Scientist: An arginine on a helix of our target, a bacterial DUF2949 domain-containing protein, faces a cluster of acidic residues in the starting antibody Fv.
The target sequence is: MNNYVSREMIIYLFNVLGLDESTIELGIKLSLKNNTPLPILLWSYGMLTIEELDKLYSFLFQKMD
The Fv, numbered sequentially along each chain, is: VH: QVQLVQSGAEVKKPGSSVKVSCKASGYTSTDYLINWVRQAPGQGLEWMGEINLENGNTYYNEKFKAKATITADKSTSTAYMELSSLRSEDTAVYYCARQKLNYISGLDYWGQGTTVTVSS VL: DIQMTQSPSSLSASVGDRVTITCRASQDISKALNWYQQKPGKAPKLLIYYASRLASGVPSRFSGSGSGTDFTFTISSLQPEDIATYFCQQDFSDHLTFGGGTKVEIK

Predicted complex (target, then binder):
């Protein structure tokens, strides 16, 4: 796993925010190609709202310990 | 037809090294990772690390970071794992398995396994 | 690391019986739980992913359920070819871990 994509991030996108598998797969490929964090990339393409982005990062920050 | 074909069984002495190969075919490698998993005799499964065949990026189980070196040859769609400074406790079957780059779909295809036996 | 505790360690049942195996995670892993079948001398085979999704080509007698920490794997009607060891595995963390396995035998 790299700094741009993590399993916890993907699970939150899929299970909590309801993004489908194909959107997540495309996002991961673009994130790795463009060296851009997946949440930022999805938000920039309109696939996440700013509110959803904030929720995701709040979740990830809380899980750091 | 998806296939992961691994190199043959190895018998090694303590202190030596071994390099196991895993050749992937029948699918688009850009969509998947290769994982390495070991199974010691009579034991469960233990994850060792992953590699992306397209860019060579790796991520290791910290337990194995000093023991294992995972590499790839993109041109042959082959992953490798080299085990160094072999000890008797490294005796195991070593599997490669692919995982879709969505991390949701599990380890959906596995190689046949490579038995490494370390004895004096 | 996330510990996966699987029970029972072994069981014996008759052809046609309903078989249930459980897996418990040491922390909440959402639905990031897979089930594998391993026959003697063979590599594991994926049966169930994301707690309840049937892998391609897997018979419908196999199913999974659960979320959070408690997960269940079920064979609705045990067949002779289902003799194997079954493993759960979590995909929630970057450090994948497996359950200890459940050996299923036919009486």
């Amino acid at each position: 796993m790299n700094n741009y994509v993590s399993r916890e991030m993907i699970i939150y996108l899929f299970n909590v925010l309801g993004l489908d598998e194909s959107t997540i797969e495309l996002g991961i490929k673009l994130s790795l190609k463009n060296n851009t964090p997946l949440p930022i990339l999805l938000w920039s393409y309109g696939m996440l709202t700013i509110e959803e982005l904030d929720k995701l990062y709040s979740f990830l920050f809380q899980k750091m310990d | 037809q998806v296939q992961l074909v691994q190199s043959g069984a190895e018998v090694k002495k303590p202190g030596s090294s071994v390099k196991v190969s895993c050749k992937a075919s029948g699918y688009t490698s850009t969509d998947y990772l290769i994982n390495w998993v070991r199974q010691a005799p009579g034991q469960g499964l233990e994850w060792m690390g992953e590699i992306n065949l397209e860019n060579g990026n790796t991520y290791y189980n910290e337990k194995f970071k000093a023991k294992a070196t995972i590499t790839a040859d993109k041109s042959t769609s082959t992953a490798y794992m080299e085990l160094s400074s072999l000890r008797s406790e490294d005796t195991a079957v070593y599997y490669c398995a692919r995982q879709k780059l969505n991390y949701i779909s599990g380890l959906d295809y596995w190689g046949q396994g490579t038995t490494v036996t370390v004895s004096s | 690391d996330i510990q996966m505790t699987q029970s029972p360690s072994s069981l014996s049942a008759s052809v046609g019986d309903r078989v249930t195996i459980t897996c418990r995670a040491s922390q909440d892993i959402s639905k990031a739980l897979n089930w594998y079948q391993q026959k003697p001398g063979k590599a594991p085979k994926l049966l169930i992913y994301y707690a309840s999704r049937l892998a391609s080509g897997v018979p419908s007698r196999f199913s999974g359920s659960g979320s959070g920490t408690d997960f269940t794997f079920t064979i609705s009607s045990l067949q002779p070819e289902d003799i194997a060891t079954y493993f759960c595995q979590q995909d929630f963390s970057d450090h994948l871990t497996f359950g200890g396995g459940t050996k299923v035998e036919i009486k």
What holds them together?

Colleague: Every structure and binding verdict here comes from computation, not experiment. That arginine, target Arg7, forms salt bridges with heavy-chain Glu50 and light-chain Asp91 and Asp94. The heavy-chain CDR-H3 loop covers target Ile10, Phe14 and Ile28, and light-chain CDR-L3 reaches target Ile11.

Scientist: What does heavy-chain Glu50Val + light-chain Phe92Met do?

Colleague: It is predicted to be neutral, so the starting design stays. Valine gives up the salt bridge to target Arg7, while methionine replaces phenylalanine against target Ile11. The other acids may be enough for the arginine.

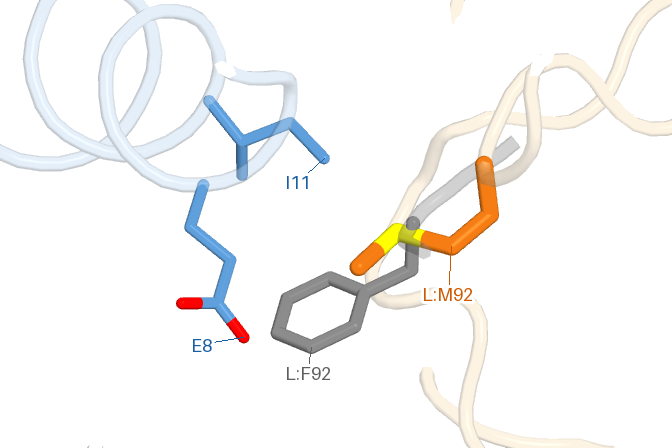
Light-chain Phe92Met near target Glu8 and Ile11, with old side chains gray, new ones orange and target residues blue. The close-ups each come from a single predicted structure, whose polar contacts are dashed; a bond that most other predictions lack is treated as absent in the text.

Scientist: And heavy-chain Tyr103Trp + light-chain Asp94Tyr?

Colleague: That ranks lower, and its pose is too uncertain to interpret. Originally the tyrosine lies against target Met1, Arg7 and Ile10, and the aspartate pairs with Arg7. Added bulk or lost charge could be responsible.

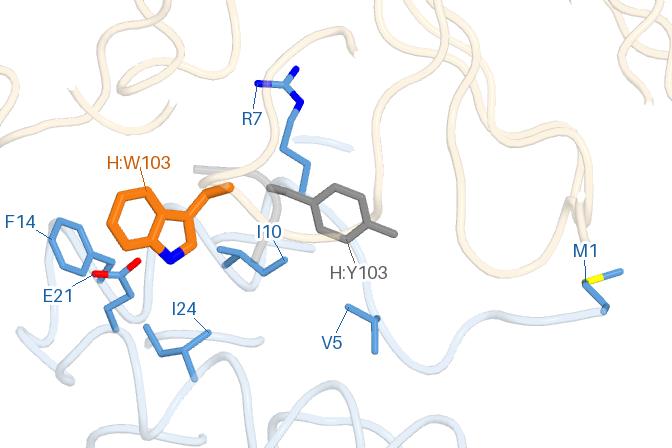
Heavy-chain Tyr103Trp with target residues including Met1, Arg7 and Ile10.

Scientist: What about light-chain Phe92Asp + Ser93Ala?

Colleague: The modelled interaction gets weaker, again without a reliable pose. The serine only grazes target Arg7, but the phenylalanine covers target Ile11, a greasy surface that probably suits aspartate poorly.

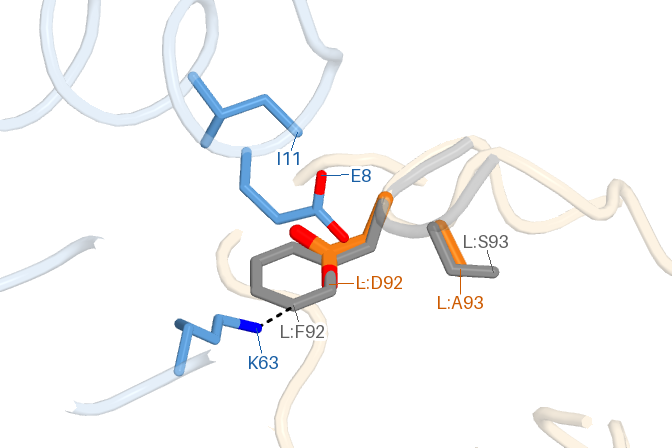
Light-chain Phe92Asp + Ser93Ala near target Glu8, Ile11 and Lys63.

Scientist: How does heavy-chain Gln99Glu + light-chain Ser30Val fare?

Colleague: It is predicted to be strongly beneficial and becomes the best design so far. Both original residues hardly reach the target. Now the CDR-H3 glutamate forms a salt bridge with target Arg7, and the CDR-L1 valine rests against target Ile11 and Asn15. Either or both could explain the gain.

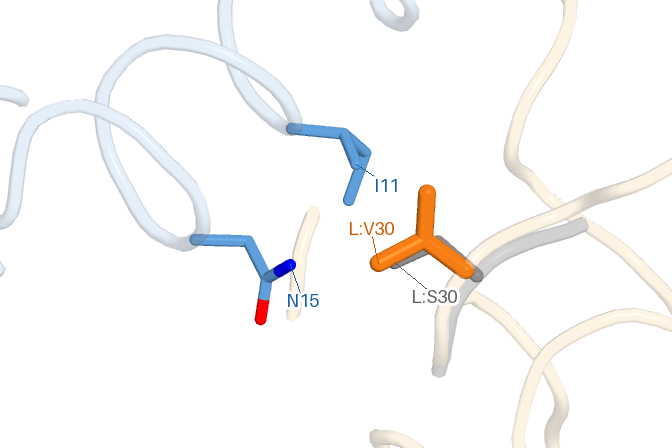
Light-chain Ser30Val beside target Ile11 and Asn15.

Scientist: On that background, heavy-chain Asn52Thr + light-chain Asp91Ala?

Colleague: The variant ranks higher and is carried forward. Position 52 skims target Leu32 either way. Light-chain Asp91 is by now only marginally in contact with target Arg7, and alanine brushes both Arg7 and Ile11. Shedding a poorly paired charge may help, but contacts also shift elsewhere, leaving the cause unclear.

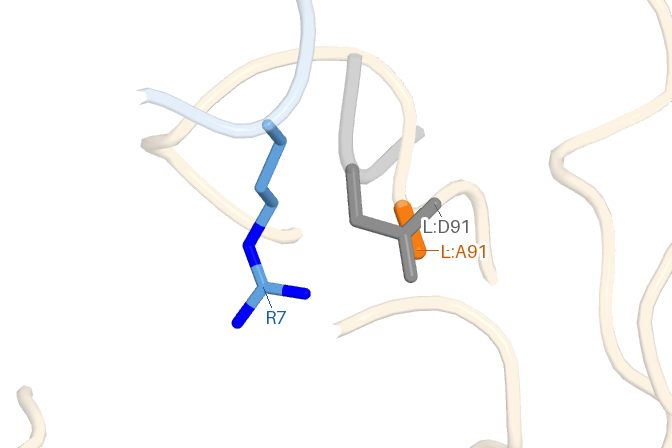
Light-chain Asp91Ala beside target Arg7.

Scientist: What happens with heavy-chain Ser105Asp + light-chain Phe92Thr + Asp94Thr?

Colleague: It is predicted to be deleterious. Heavy-chain Ser105 hydrogen-bonds to target Glu21, whereas aspartate puts negative charge near Glu21 and Glu25. The light-chain threonines lose close contact with target Ser6, Glu8 and Ile11, and the hydrogen bond to Arg7's backbone. The blame can't be divided.

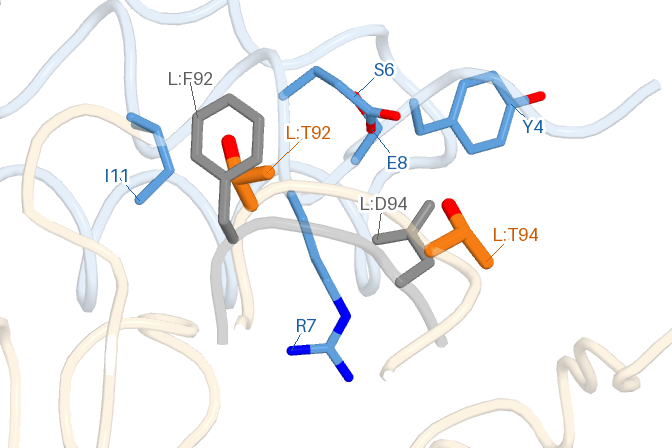
Light-chain Phe92Thr + Asp94Thr near target Ser6, Arg7, Glu8 and Ile11.

Scientist: And heavy-chain Lys100Thr + Tyr103Gly + light-chain Asp94Asn?

Colleague: Predicted to be harmless, though not an advance. Glycine gives up the tyrosine's packing with target Val5, Arg7, Ile10 and Ile28, while position 100 stays peripheral and asparagine keeps the bond to Arg7's backbone. New contacts from heavy-chain Leu33 to target Met1 and heavy-chain Leu101 to target Glu25 may compensate.

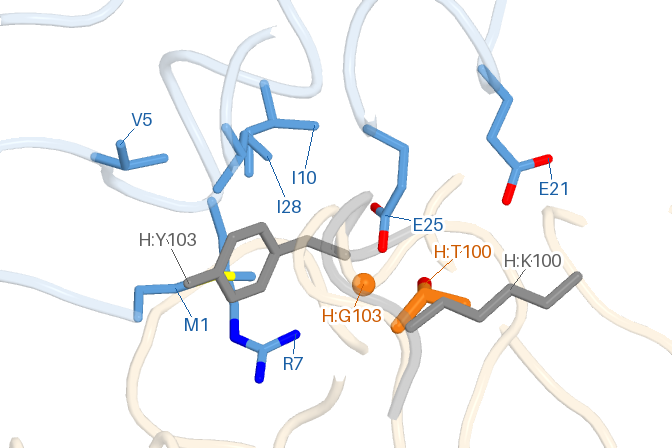
Heavy-chain Tyr103Gly + Lys100Thr with target residues including Arg7, Ile10, Glu25 and Ile28.

Scientist: What of light-chain Phe92Glu + Leu96Trp?

Colleague: The modelled interaction gets much weaker. Glutamate still reaches target Ile11 but brings its charge close to target Glu8, so repulsion is plausible. Tryptophan lies against target Arg7 as leucine does, though its bulk might also cost something.

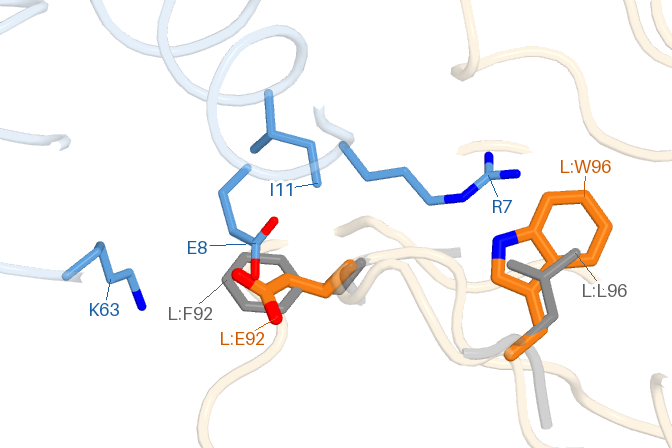
Light-chain Phe92Glu + Leu96Trp near target Arg7, Glu8 and Ile11.

Scientist: How about heavy-chain Asn35Ile + light-chain Phe92Leu?

Colleague: It ranks about level, so nothing is adopted. Leucine preserves the packing with target Glu8 and Ile11, and position 35 remains at the fringe of target Arg7. Heavy-chain Glu50 loses its salt bridge, again with no evident net cost.

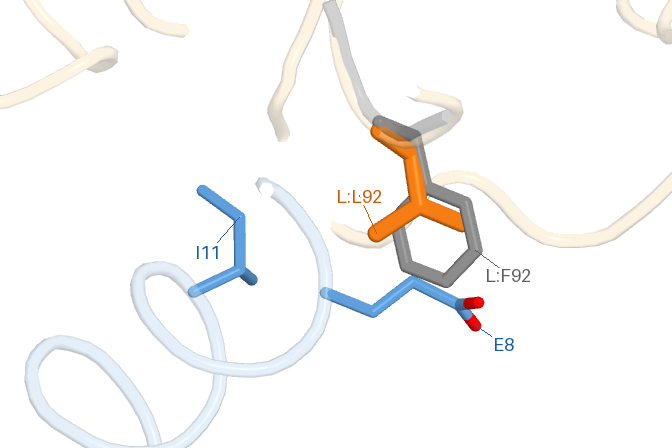
Light-chain Phe92Leu beside target Glu8 and Ile11.

Scientist: And light-chain Ala91Tyr + Phe92Leu + Ser93Trp?

Colleague: That is predicted to be harmful. Tyrosine adds bulk without closer contact, leucine keeps the same partners, and tryptophan newly reaches target Glu8 and Lys63. Light-chain Asp94 ends up near Glu8's like charge, and heavy-chain Ser105 loses its bond to target Glu21. Since leucine was tolerated before, I suspect the larger rings.

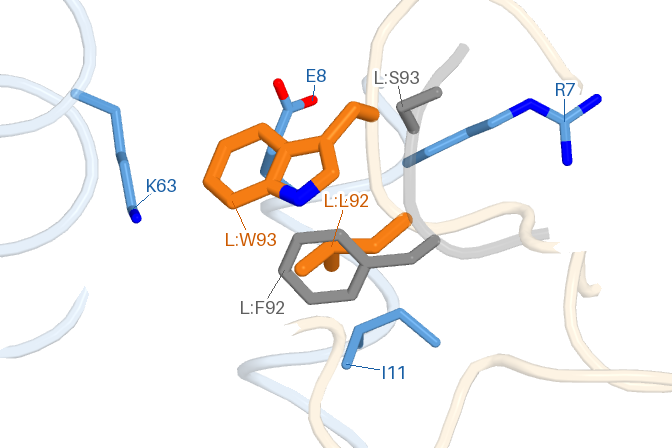
Light-chain Phe92Leu + Ser93Trp near target Arg7, Glu8, Ile11 and Lys63.

Scientist: What does heavy-chain Ser105Val + light-chain Ala32Ile do?

Colleague: It ranks far lower. Valine lacks the hydroxyl that bonds to target Glu21. Isoleucine meets target Ile11 as alanine does, while light-chain Arg53 comes away from target Phe14. Crowding is possible, but neither mutation is isolated.

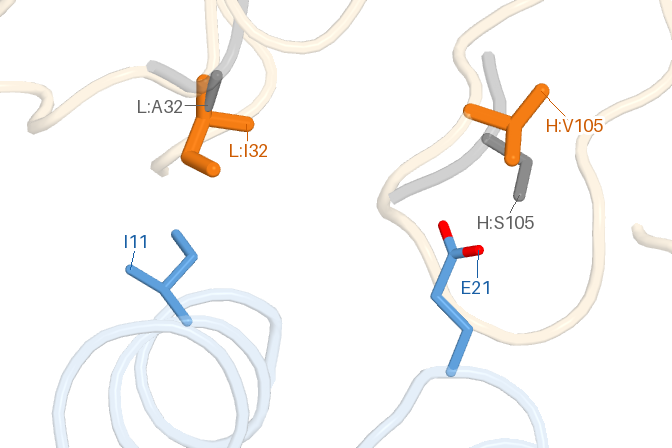
Light-chain Ala32Ile and heavy-chain Ser105Val with target Ile11 and Glu21.

Scientist: And heavy-chain Asn55Tyr + light-chain Phe92Leu?

Colleague: The prediction is neutral, and the best design so far stands. Tyrosine reaches target Leu32 and Lys33, where asparagine only skims Leu32, and leucine keeps its packing while adding a backbone hydrogen bond with target Glu8. Heavy-chain Glu54 loses Leu32 and CDR-H3 loses contacts with target Glu21, perhaps cancelling the gains.

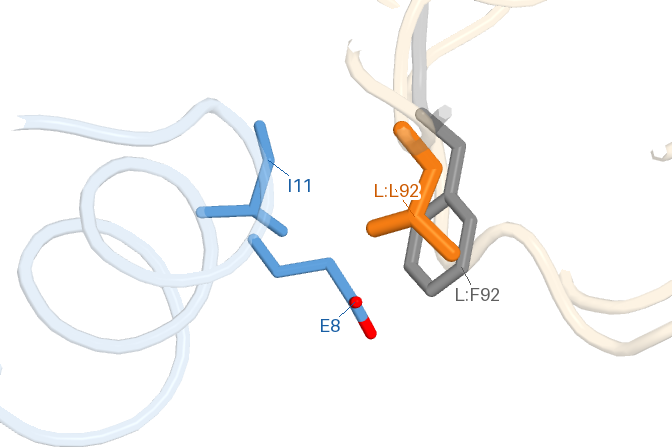
Light-chain Phe92Leu with target Glu8 and Ile11.

Scientist: What about heavy-chain Glu54Tyr + Asn102Ser + light-chain Phe92Tyr?

Colleague: The modelled interaction gets stronger, making this the best design so far. In CDR-H2, tyrosine extends the contact from target Leu32 to Lys33, whose hydrocarbon stem can suit a ring. Serine moves position 102's hydrogen bond from target Glu25 to Glu21. Light-chain Tyr92 keeps the packing with target Glu8 and Ile11 and adds a backbone hydrogen bond with Glu8. The credit belongs to the set.

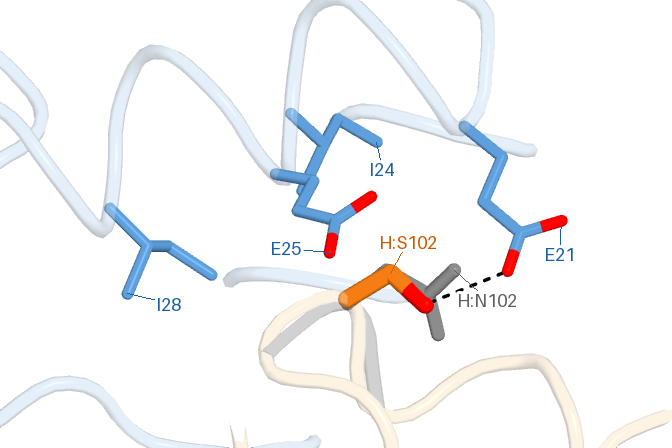
Heavy-chain Asn102Ser near target Glu21, Ile24, Glu25 and Ile28.

Scientist: From there, heavy-chain Ser105Asp + light-chain Ser93Tyr?

Colleague: It is predicted to be neutral and isn't kept. Aspartate again swaps a hydrogen bond for like charge near target Glu21, while tyrosine gains contact with target Glu8. New heavy-chain contacts with target Met1 may offset any repulsion, so this aspartate isn't always costly overall.

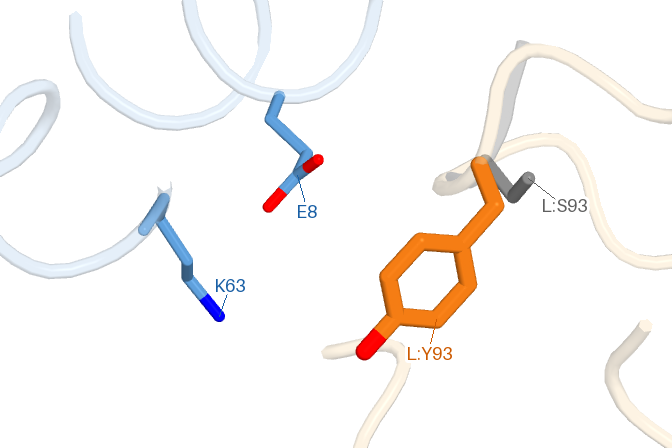
Light-chain Ser93Tyr near target Glu8 and Lys63.

Scientist: How does heavy-chain Asp31Arg + Tyr59Lys do?

Colleague: It is predicted to be strongly deleterious. In CDR-H1, aspartate forms a salt bridge with target Lys29, whereas arginine sets positive against positive, despite also reaching target Leu32. Position 59 has no stable target contact either way, so the charge reversal is the likelier cause.

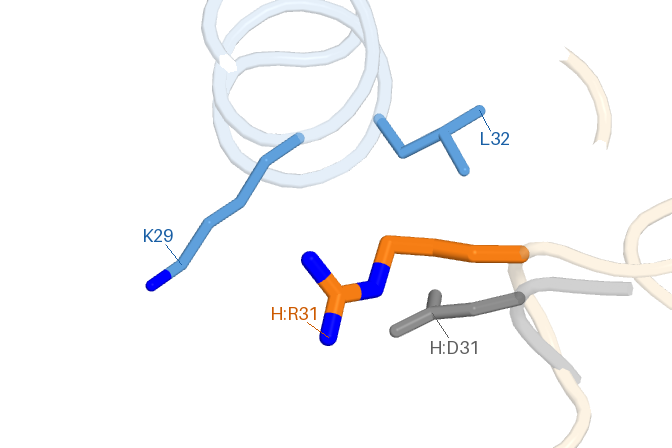
Heavy-chain Asp31Arg near target Lys29 and Leu32, with the old binder laid onto the new pose.

Scientist: And heavy-chain Glu99Gly + Ser102Tyr + light-chain Tyr92Phe?

Colleague: That ranks much lower. Glycine removes the salt bridge to target Arg7. Tyrosine spreads across target Glu21, Ile24 and Glu25, but the hydrogen bonds to Glu21 from heavy-chain positions 102 and 105 disappear. Phenylalanine keeps the old contacts and adds target Lys63, so the heavy-chain mutations look more responsible.

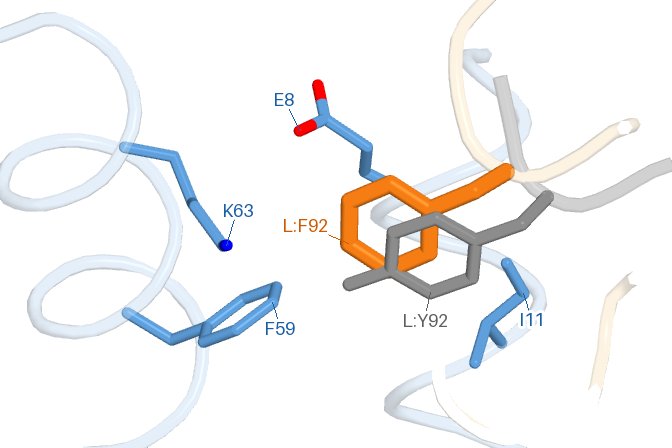
Light-chain Tyr92Phe near target Glu8, Ile11, Phe59 and Lys63.

Scientist: Which design is best overall?

Colleague: The one carrying heavy-chain Asn52Thr + Glu54Tyr + Gln99Glu + Asn102Ser and light-chain Ser30Val + Asp91Ala + Phe92Tyr. It ranks far higher than the start, with a confidently predicted interface.
Its sequence is: VH: QVQLVQSGAEVKKPGSSVKVSCKASGYTSTDYLINWVRQAPGQGLEWMGEITLYNGNTYYNEKFKAKATITADKSTSTAYMELSSLRSEDTAVYYCAREKLSYISGLDYWGQGTTVTVSS VL: DIQMTQSPSSLSASVGDRVTITCRASQDIVKALNWYQQKPGKAPKLLIYYASRLASGVPSRFSGSGSGTDFTFTISSLQPEDIATYFCQQAYSDHLTFGGGTKVEIK

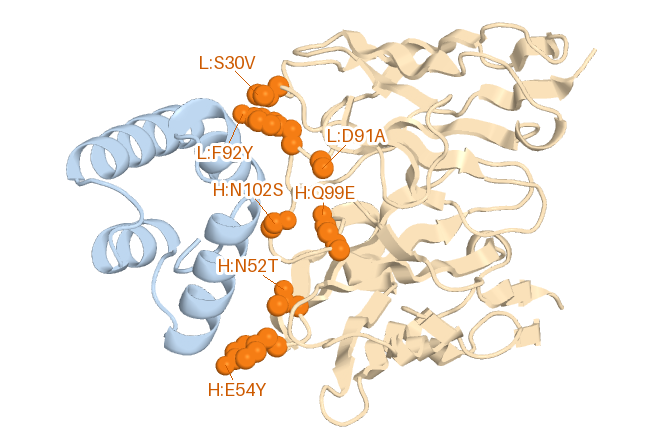
The final complex, with the target pale blue, the binder pale orange and side chains that differ from the start as orange spheres.

Scientist: So what does this target want from a binder?

Colleague: The predictions favor well-placed acids at heavy-chain 99 and 31, facing target Arg7 and Lys29, while the salt bridge from heavy-chain Glu50 looks more dispensable. They favor nonpolar cover for target Ile11, from valine at light-chain 30 and an aromatic or sizeable hydrophobic residue at light-chain 92, with alanines at light-chain 32 and 91.

Heavy-chain Leu101, Tyr103 and Ile104 cover the target's Ile10, Phe14 and Ile28, although one variant tolerates losing that tyrosine. The preferred design also sets heavy-chain Tyr54 against target Leu32 and Lys33, offers target Glu21 small hydroxyl donors at heavy-chain 102 and 105, and bonds light-chain Asp94 to the backbone of target Arg7.

The predictions argue against acids at light-chain 92, positive charge facing target Lys29 and, more tentatively, extra bulk at light-chain 32, 91 and 96. Because the mutations come in combinations, each single-position preference remains an inference.